# Side-chain swaps in a minibinder against an Ead/Ea22-like protein

Target, an Ead/Ea22-like family protein from Enterobacteriaceae: MITEKNNVFYCDCGFFFQRGRSGAHDCADGLRNKLADSEAKCAALAAEVYDLKHPGTYLPSKRETPALDAFLAEVRASAITDALKSLDGVFDTDCVMESNGISYEDAEQRTAGAYAVSKALDEFAAQFRKGVQS

Starting minibinder, 94 residues: GSSSAEEKEKASAEKMAKSLLKTLEKLKNFAKSFGKKKGVELVKGLIEELEEKQKKGEATLDSVLNIMEKALIVFLMVVLPGIDADAVEEIVKQ

Predicted structure:
């Protein structure tokens, strides 16, 4: 998509040019590649659905569903990130101290530990999502 | 070719499995410091499961994600009140 601001055209691919100048660039190739990738993913998912709906017509392809697995893995990683995000602020040292009847120092250690674990899980989810998207 | 892509995915899964083991150790120590004996027990089981998969060369991205999800559920059980430990154990041991 191209947008215009102050006589400058901006393409979604990051290319920009002034009104009256050539807007020729590789944006169409990038969009065509993204479309081809999307069509390939849709075709792979459709083939897996077909195999699941027609078991026993031919030997199933070992019942492997890599496209479905990748899609679900991304959904699962996103859910983890969302769950951790909803915990922002839950690890308040004063709240931990009062809720557990412990010293401020003990509550602070628990809060620090909780944030360290939360951060590590969030980083794994982010890394996993990047790996799945290739 | 295609075997190279499969090898790259397996290598990535092994790298993530090693990092997850370090996080599981942190979670275990955290659960211990919180006095949550059930949490410590469940994390120990997750560590053993992940180590077994690594030893057998069966650490896939899906299996590592599954163990990470279980680790999150245990983490929530440790930090939040009112979470049913028996329900968490059933989910984790699936």

The site is a mostly helical, largely nonpolar surface. One stretch of the target supplies I80, L84 and L87, and another supplies V117, L121, F124 and F128, with the charged R76 and R110 at the margins. The binder meets this surface with helices 1 and 3.

All structures and binding effects here are computed, and none has been tested at the bench. Each round applies one or more swaps to the parent sequence, meaning the best design up to that point.

## 1. M16I, D62E and L72F

The variant with M16I, D62E and L72F shows essentially unchanged predicted binding. Binder position 16 trades target Q127 for F124, position 72 trades target L121 for A83, and the longer acid at 62 keeps the salt bridge to target R76. Contacts shift without a net benefit, so the parent sequence stays.

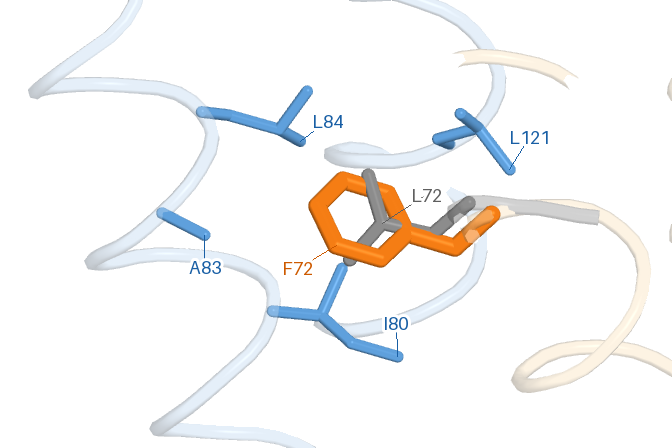
L72F beside target I80, A83, L84 and L121, with the old side chain gray, the new one orange and target residues blue. Here and below, any dashes link polar atoms that lie close in one sampled model; the text goes by what most predictions agree on, which may be fewer bonds.

## 2. L20A

L20A renders the binder far more potent in predicted binding. Leucine and alanine at this helix 1 position both touch target F124, but with alanine, the neighboring binder S19 gains a hydrogen bond to target Q127. Leucine probably crowds the aromatic ring, whereas a methyl group lets the helix settle against it. L20A enters the parent sequence.

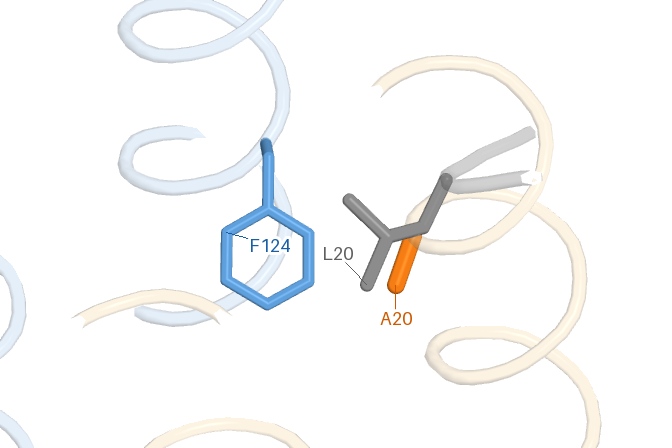
L20A beside target F124.

## 3. L27F, V64I and F75V

Consider L27F, V64I and F75V. Relative to the parent sequence, predicted affinity is sharply lowered, and the variant cannot be placed reliably on the target. In the parent, binder L27 meets target V117, binder V64 meets target F124, and binder F75 sits among target L84, A114, V117, S118 and L121. Removing that ring could leave a cavity, and the enlarged residues could crowd their neighbors, but the effects cannot be separated. The swaps are dropped.

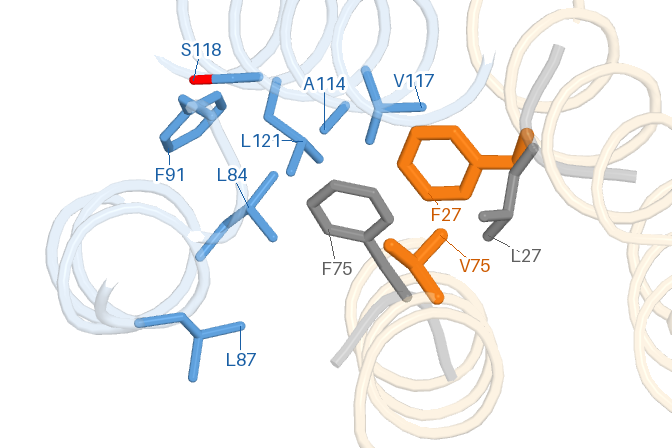
F75V and L27F with target L84, L87, F91, A114, V117, S118 and L121.

## 4. S12E, F34L and L65M

The variant with S12E, F34L and L65M shows improved predicted binding. Binder position 12, previously without a lasting contact, reaches target G131, while position 34 stays against target R110. On helix 3, methionine 65 gives up target A73, keeps R76 and F128, and adds I80 and F124.

A flexible, unbranched side chain may fit better between these nonpolar residues, although no swap is isolated here. Elsewhere, binder L61 shifts from target F128 to V132, and binder V79 gains target V90. All three swaps are carried forward.

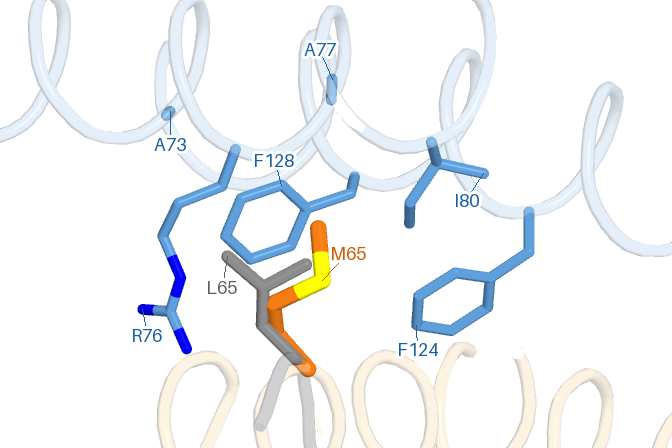
L65M among target A73, R76, A77, I80, F124 and F128.

## 5. S19M

S19M leaves the binder neither more nor less potent in predicted binding. The serine's hydrogen bond to target Q127 gives way to methionine packing along target E123, F124 and Q127. The broader contact may offset the lost bond. The parent keeps serine.

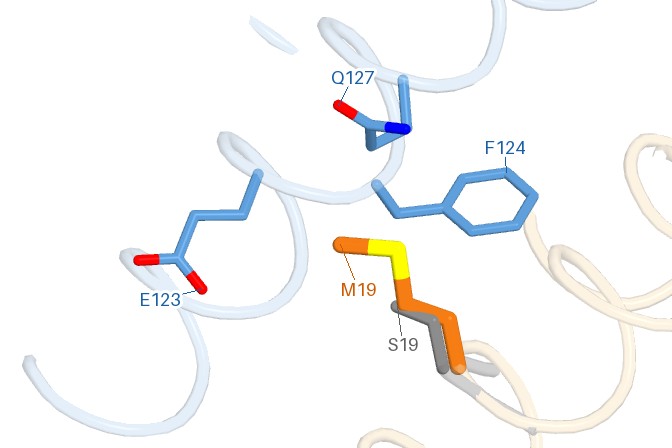
S19M beside target E123, F124 and Q127.

## 6. K8L

With K8L, predicted affinity is neither raised nor lowered. The lysine, early in helix 1, only grazes target S134, and leucine finds no lasting partner. This position appears too peripheral for a nonpolar side chain to help, and the swap is set aside.

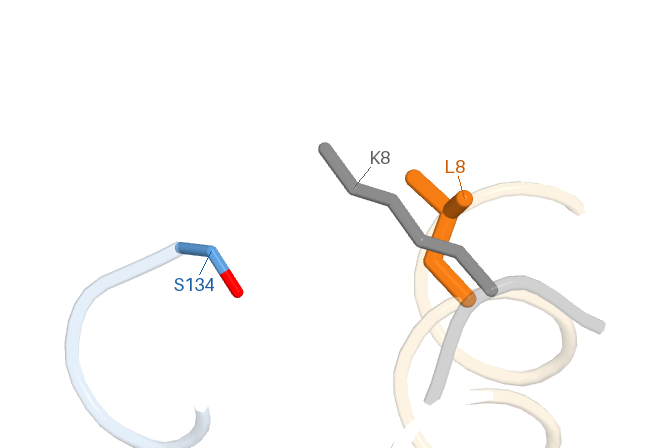
K8L near target S134.

## 7. V43A

The V43A variant shows about the same predicted binding as the parent. Position 43 lies on binder helix 2, where neither residue engages the target. Binder F75 picks up target S118 without evident benefit, and valine stays.

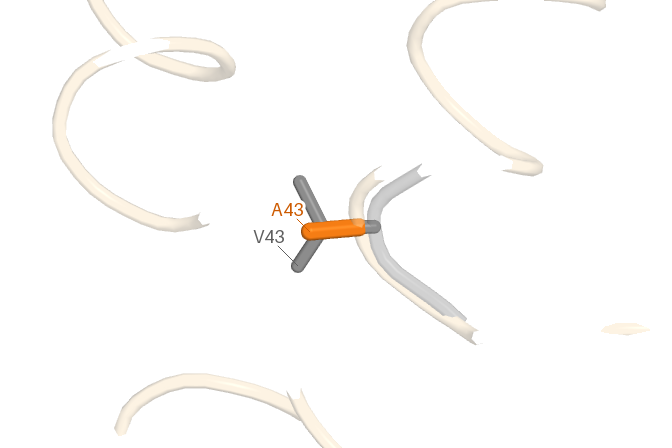
V43A, with no target residue close enough to draw.

## 8. K26Q, N66T and L76M

Together, K26Q, N66T and L76M make little difference to predicted potency. Either residue at binder position 26 skims target A116, V117 and A120, and either at 76 rests against target L87. Threonine 66 turns a marginal contact with target R76 into a hydrogen bond, which may add little because binder D62 and E69 already pair with that arginine. None is kept.

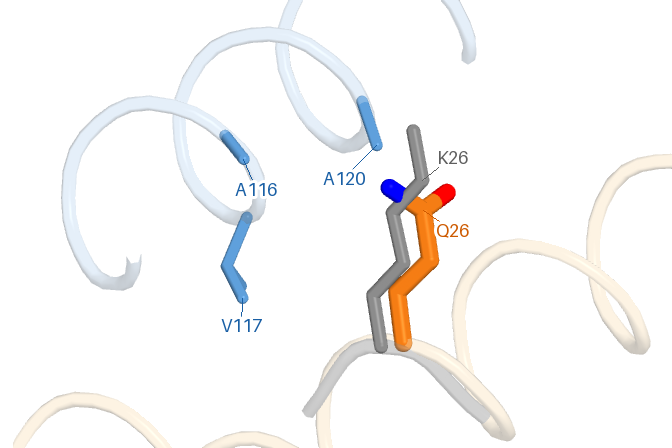
K26Q beside target A116, V117 and A120.

## 9. L34Y

Consider L34Y. Computed affinity stays level with that of the parent. Tyrosine lies against target R110, as leucine and the original phenylalanine do, suggesting that this edge accepts aliphatic and aromatic side chains alike. Leucine remains.

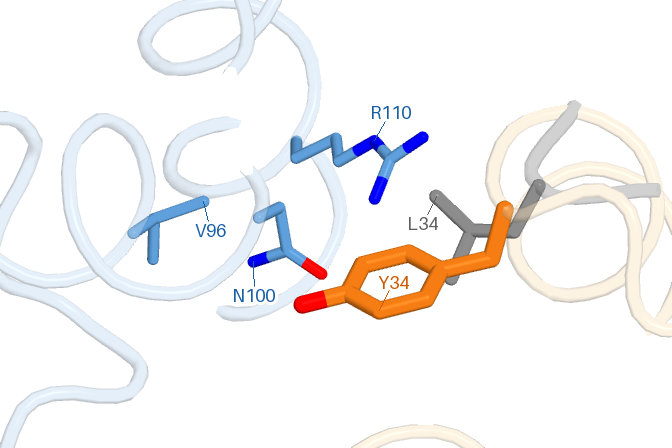
L34Y with target V96, N100 and R110.

## 10. M65W

The M65W variant shows reduced predicted binding. Tryptophan keeps target R76, I80 and F128 but loses F124. Binder E69 also loses its salt bridge to target R76, and binder L61 moves from target V132 back to F128. The large, rigid indole may fit poorly where methionine can bend, though no particular lost contact is shown to be the cause. The parent keeps methionine.

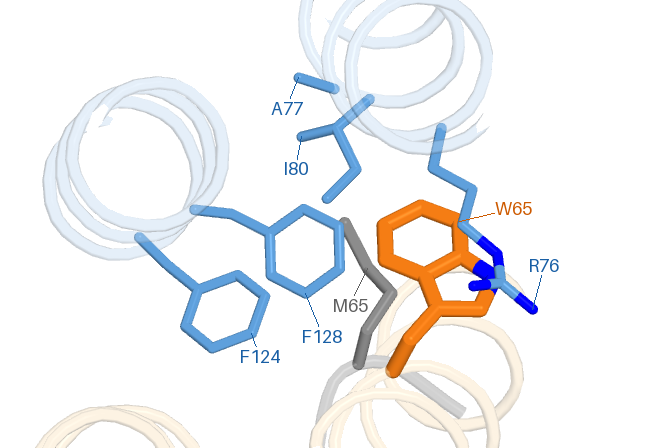
M65W among target R76, A77, I80, F124 and F128.

## 11. A20T, D62L and F75R

A20T, D62L and F75R render the binder far less potent in predicted binding, with no dependable bound arrangement. The parent's contacts suggest several causes. Threonine adds bulk beside target F124, leucine cannot form the salt bridge to target R76, and arginine brings charge into the pocket lined by target L84, L87, A114, V117 and L121. All three are discarded.

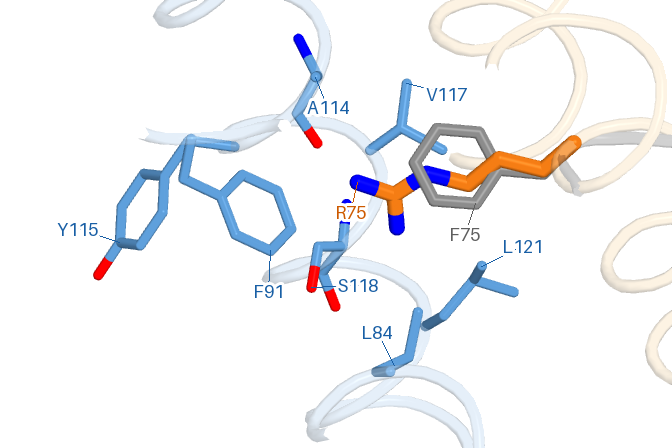
F75R, with the variant laid onto the earlier design's pose, among target L84, F91, A114, Y115, V117, S118 and L121.

## 12. E12Y

With E12Y, expected affinity is neither raised nor lowered. Tyrosine keeps target G131, lies against target Q127 and hydrogen-bonds to its backbone. Meanwhile, binder S19 loses its bond to that glutamine, and binder L61 loses target V132. Gains and losses plausibly cancel, and glutamate stays.

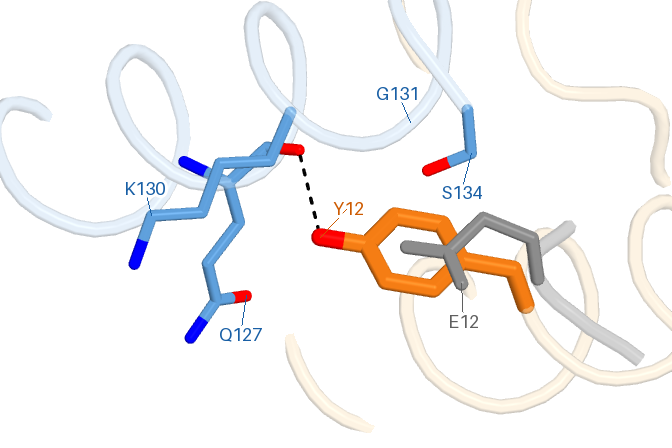
E12Y beside target Q127, K130, G131 and S134.

## 13. T23I

The T23I variant shows essentially unchanged predicted binding. Isoleucine retains the threonine's contacts with target A120 and L121 and adds F124, while binder K26 sits more firmly against target A116, V117 and A120. The contacts do not explain why this extra packing brings no gain. The swap is not kept.

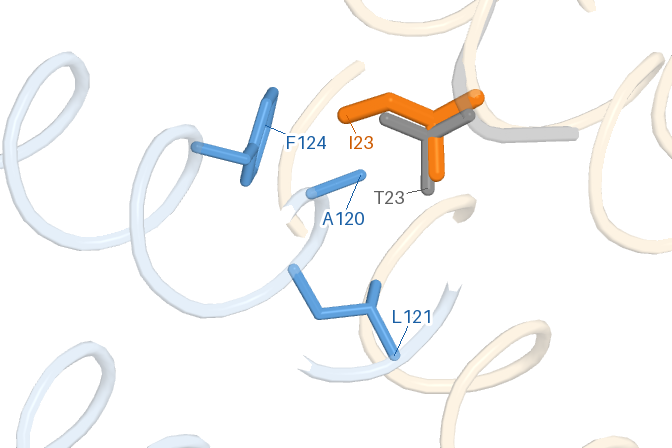
T23I beside target A120, L121 and F124.

## 14. A20V, M65R and L72M

A20V, M65R and L72M make the binder much less potent in predicted binding, and its placement becomes uncertain. Valine may crowd target F124, where alanine fits. Arginine 65 would bring positive charge beside target R76 and into the nonpolar patch of I80, F124 and F128. Methionine 72 is chemically a milder change, replacing a leucine that touches target I80, A83 and L84, but its share is unknown. The parent stands.

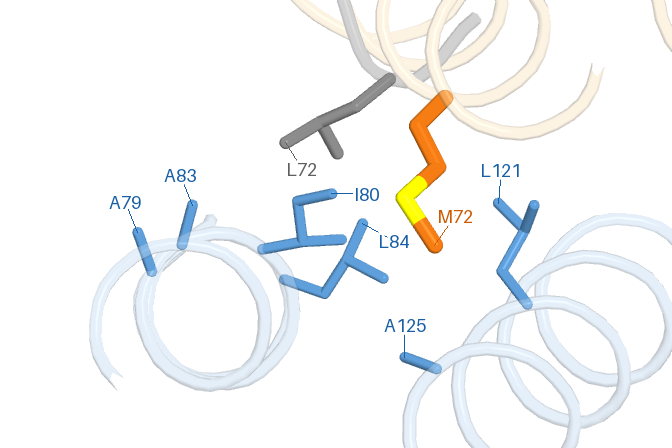
L72M among target A79, I80, A83, L84, L121 and A125.

## 15. E12M, S19M and V92L

Consider E12M, S19M and V92L. Modeled affinity is about that of the parent. Binder position 12 still touches target G131, and position 19 again exchanges its hydrogen bond for packing along target E123, F124 and Q127. Position 92, on binder helix 4, remains off the interface. The charge at 12 seems dispensable, but none of these swaps is carried forward.

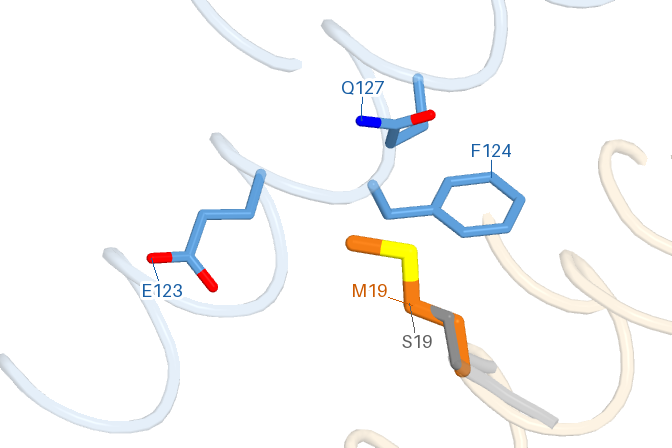
S19M with target E123, F124 and Q127.

## 16. L34M, L72F and F75H

The variant with L34M, L72F and F75H shows reduced predicted binding. Binder positions 34 and 72 keep their partners and add target F91 and L121, respectively. Histidine 75 hydrogen-bonds to target S118 but loses L84 and L87, and binder M65 loses target I80.

A smaller, polar ring in a nonpolar pocket is the likeliest cause, since L72F and another swap at 34 appear in neutral variants. F75H is not tested alone, however. The swaps are dropped.

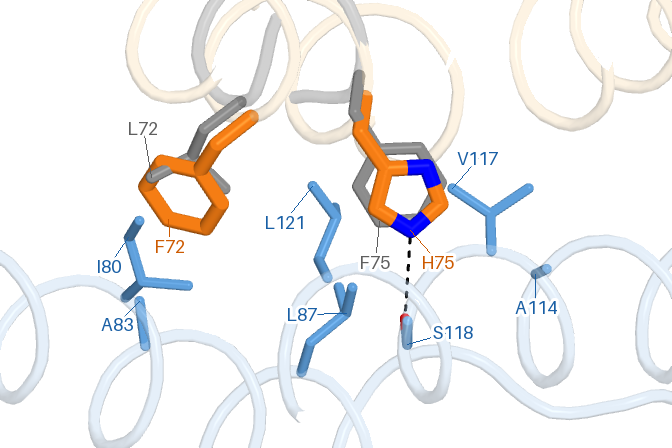
F75H and L72F with target I80, A83, L87, A114, V117, S118 and L121.

## 17. M65Y, E69D and L76I

M65Y, E69D and L76I leave predicted potency about where it is. Tyrosine 65 keeps target R76, I80 and F128, loses F124, and hydrogen-bonds to the R76 backbone. The shorter acid at binder position 69 loses its salt bridge, and isoleucine 76 only brushes target L87.

M65W loses the same salt bridge and F124 contact, so those losses alone seem not to explain its decline. Tyrosine's smaller ring or its hydrogen bond may make the difference. The parent is retained.

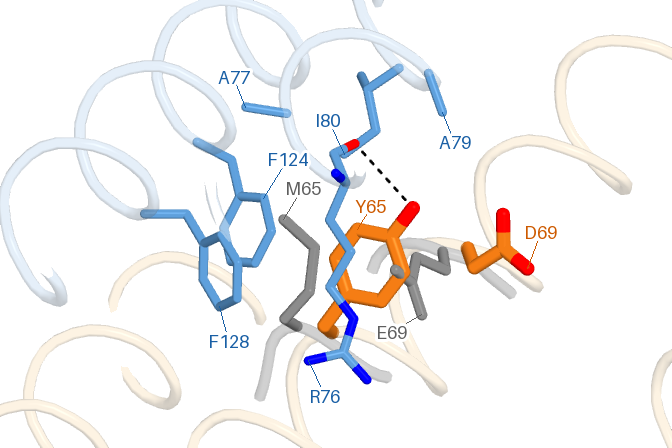
M65Y and E69D with target R76, A77, A79, I80, F124 and F128.

## 18. K8N

With K8N, predicted affinity is neither raised nor lowered. Asparagine loses the lysine's faint contact with target S134, as leucine does, again suggesting that this position contributes little. Lysine stays.

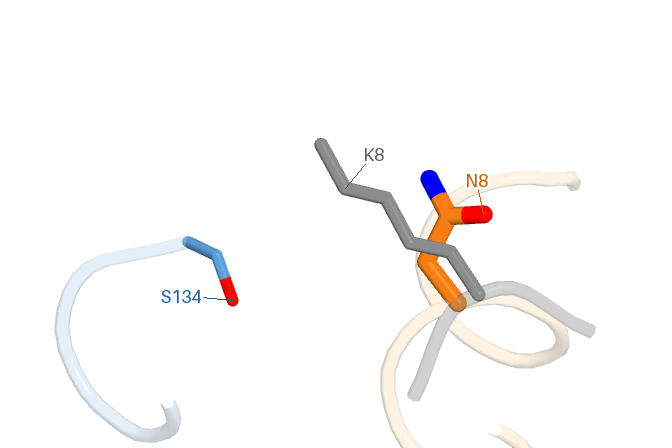
K8N near target S134.

## The top-ranked design

The best variant comes from round 4 and carries S12E, L20A, F34L and L65M. Its predicted binding is far better than that of the start, and its interface is modeled with confidence.

Final sequence: GSSSAEEKEKAEAEKMAKSALKTLEKLKNFAKSLGKKKGVELVKGLIEELEEKQKKGEATLDSVMNIMEKALIVFLMVVLPGIDADAVEEIVKQ

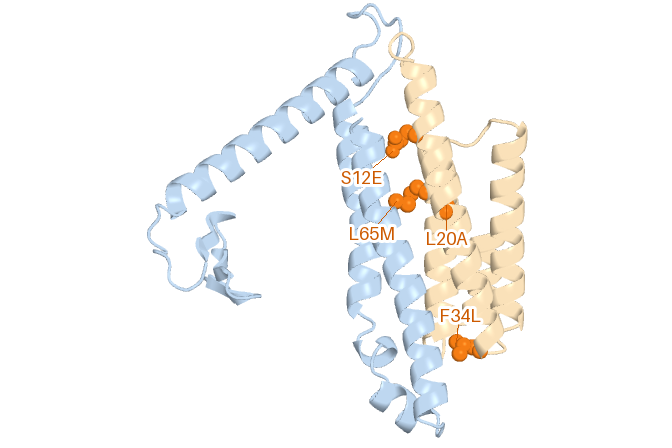
The whole final complex, with the target pale blue, the binder pale orange and side chains that differ from the start as orange spheres.

## What this target wants from a binder

The predictions favor a closely fitted nonpolar face. On binder helix 1, M16, A20, T23, L27 and F30 follow the target helix that runs from R110 to F128. On binder helix 3, V64, M65, M68, L72 and F75 cover the surface from target F124 and F128 to L84 and L87.

The clearest preference is for a small residue at binder position 20, where alanine faces target F124. Combined swaps also support phenylalanine at 75 and methionine at 65, with tyrosine tolerated at 65 in one combination. Acids at binder positions 62 and 69 complement target R76, although the bridge from 69 appears replaceable.

The predictions disfavor leucine at 20 and tryptophan at 65. Less certainly, they argue against branched residues at 20, arginine at 65, and small, polar or charged residues at 75. The single swaps at binder positions 8, 12, 19, 23, 34 and 43 change little, even when they add contacts, so the fit of the nonpolar core deserves attention first.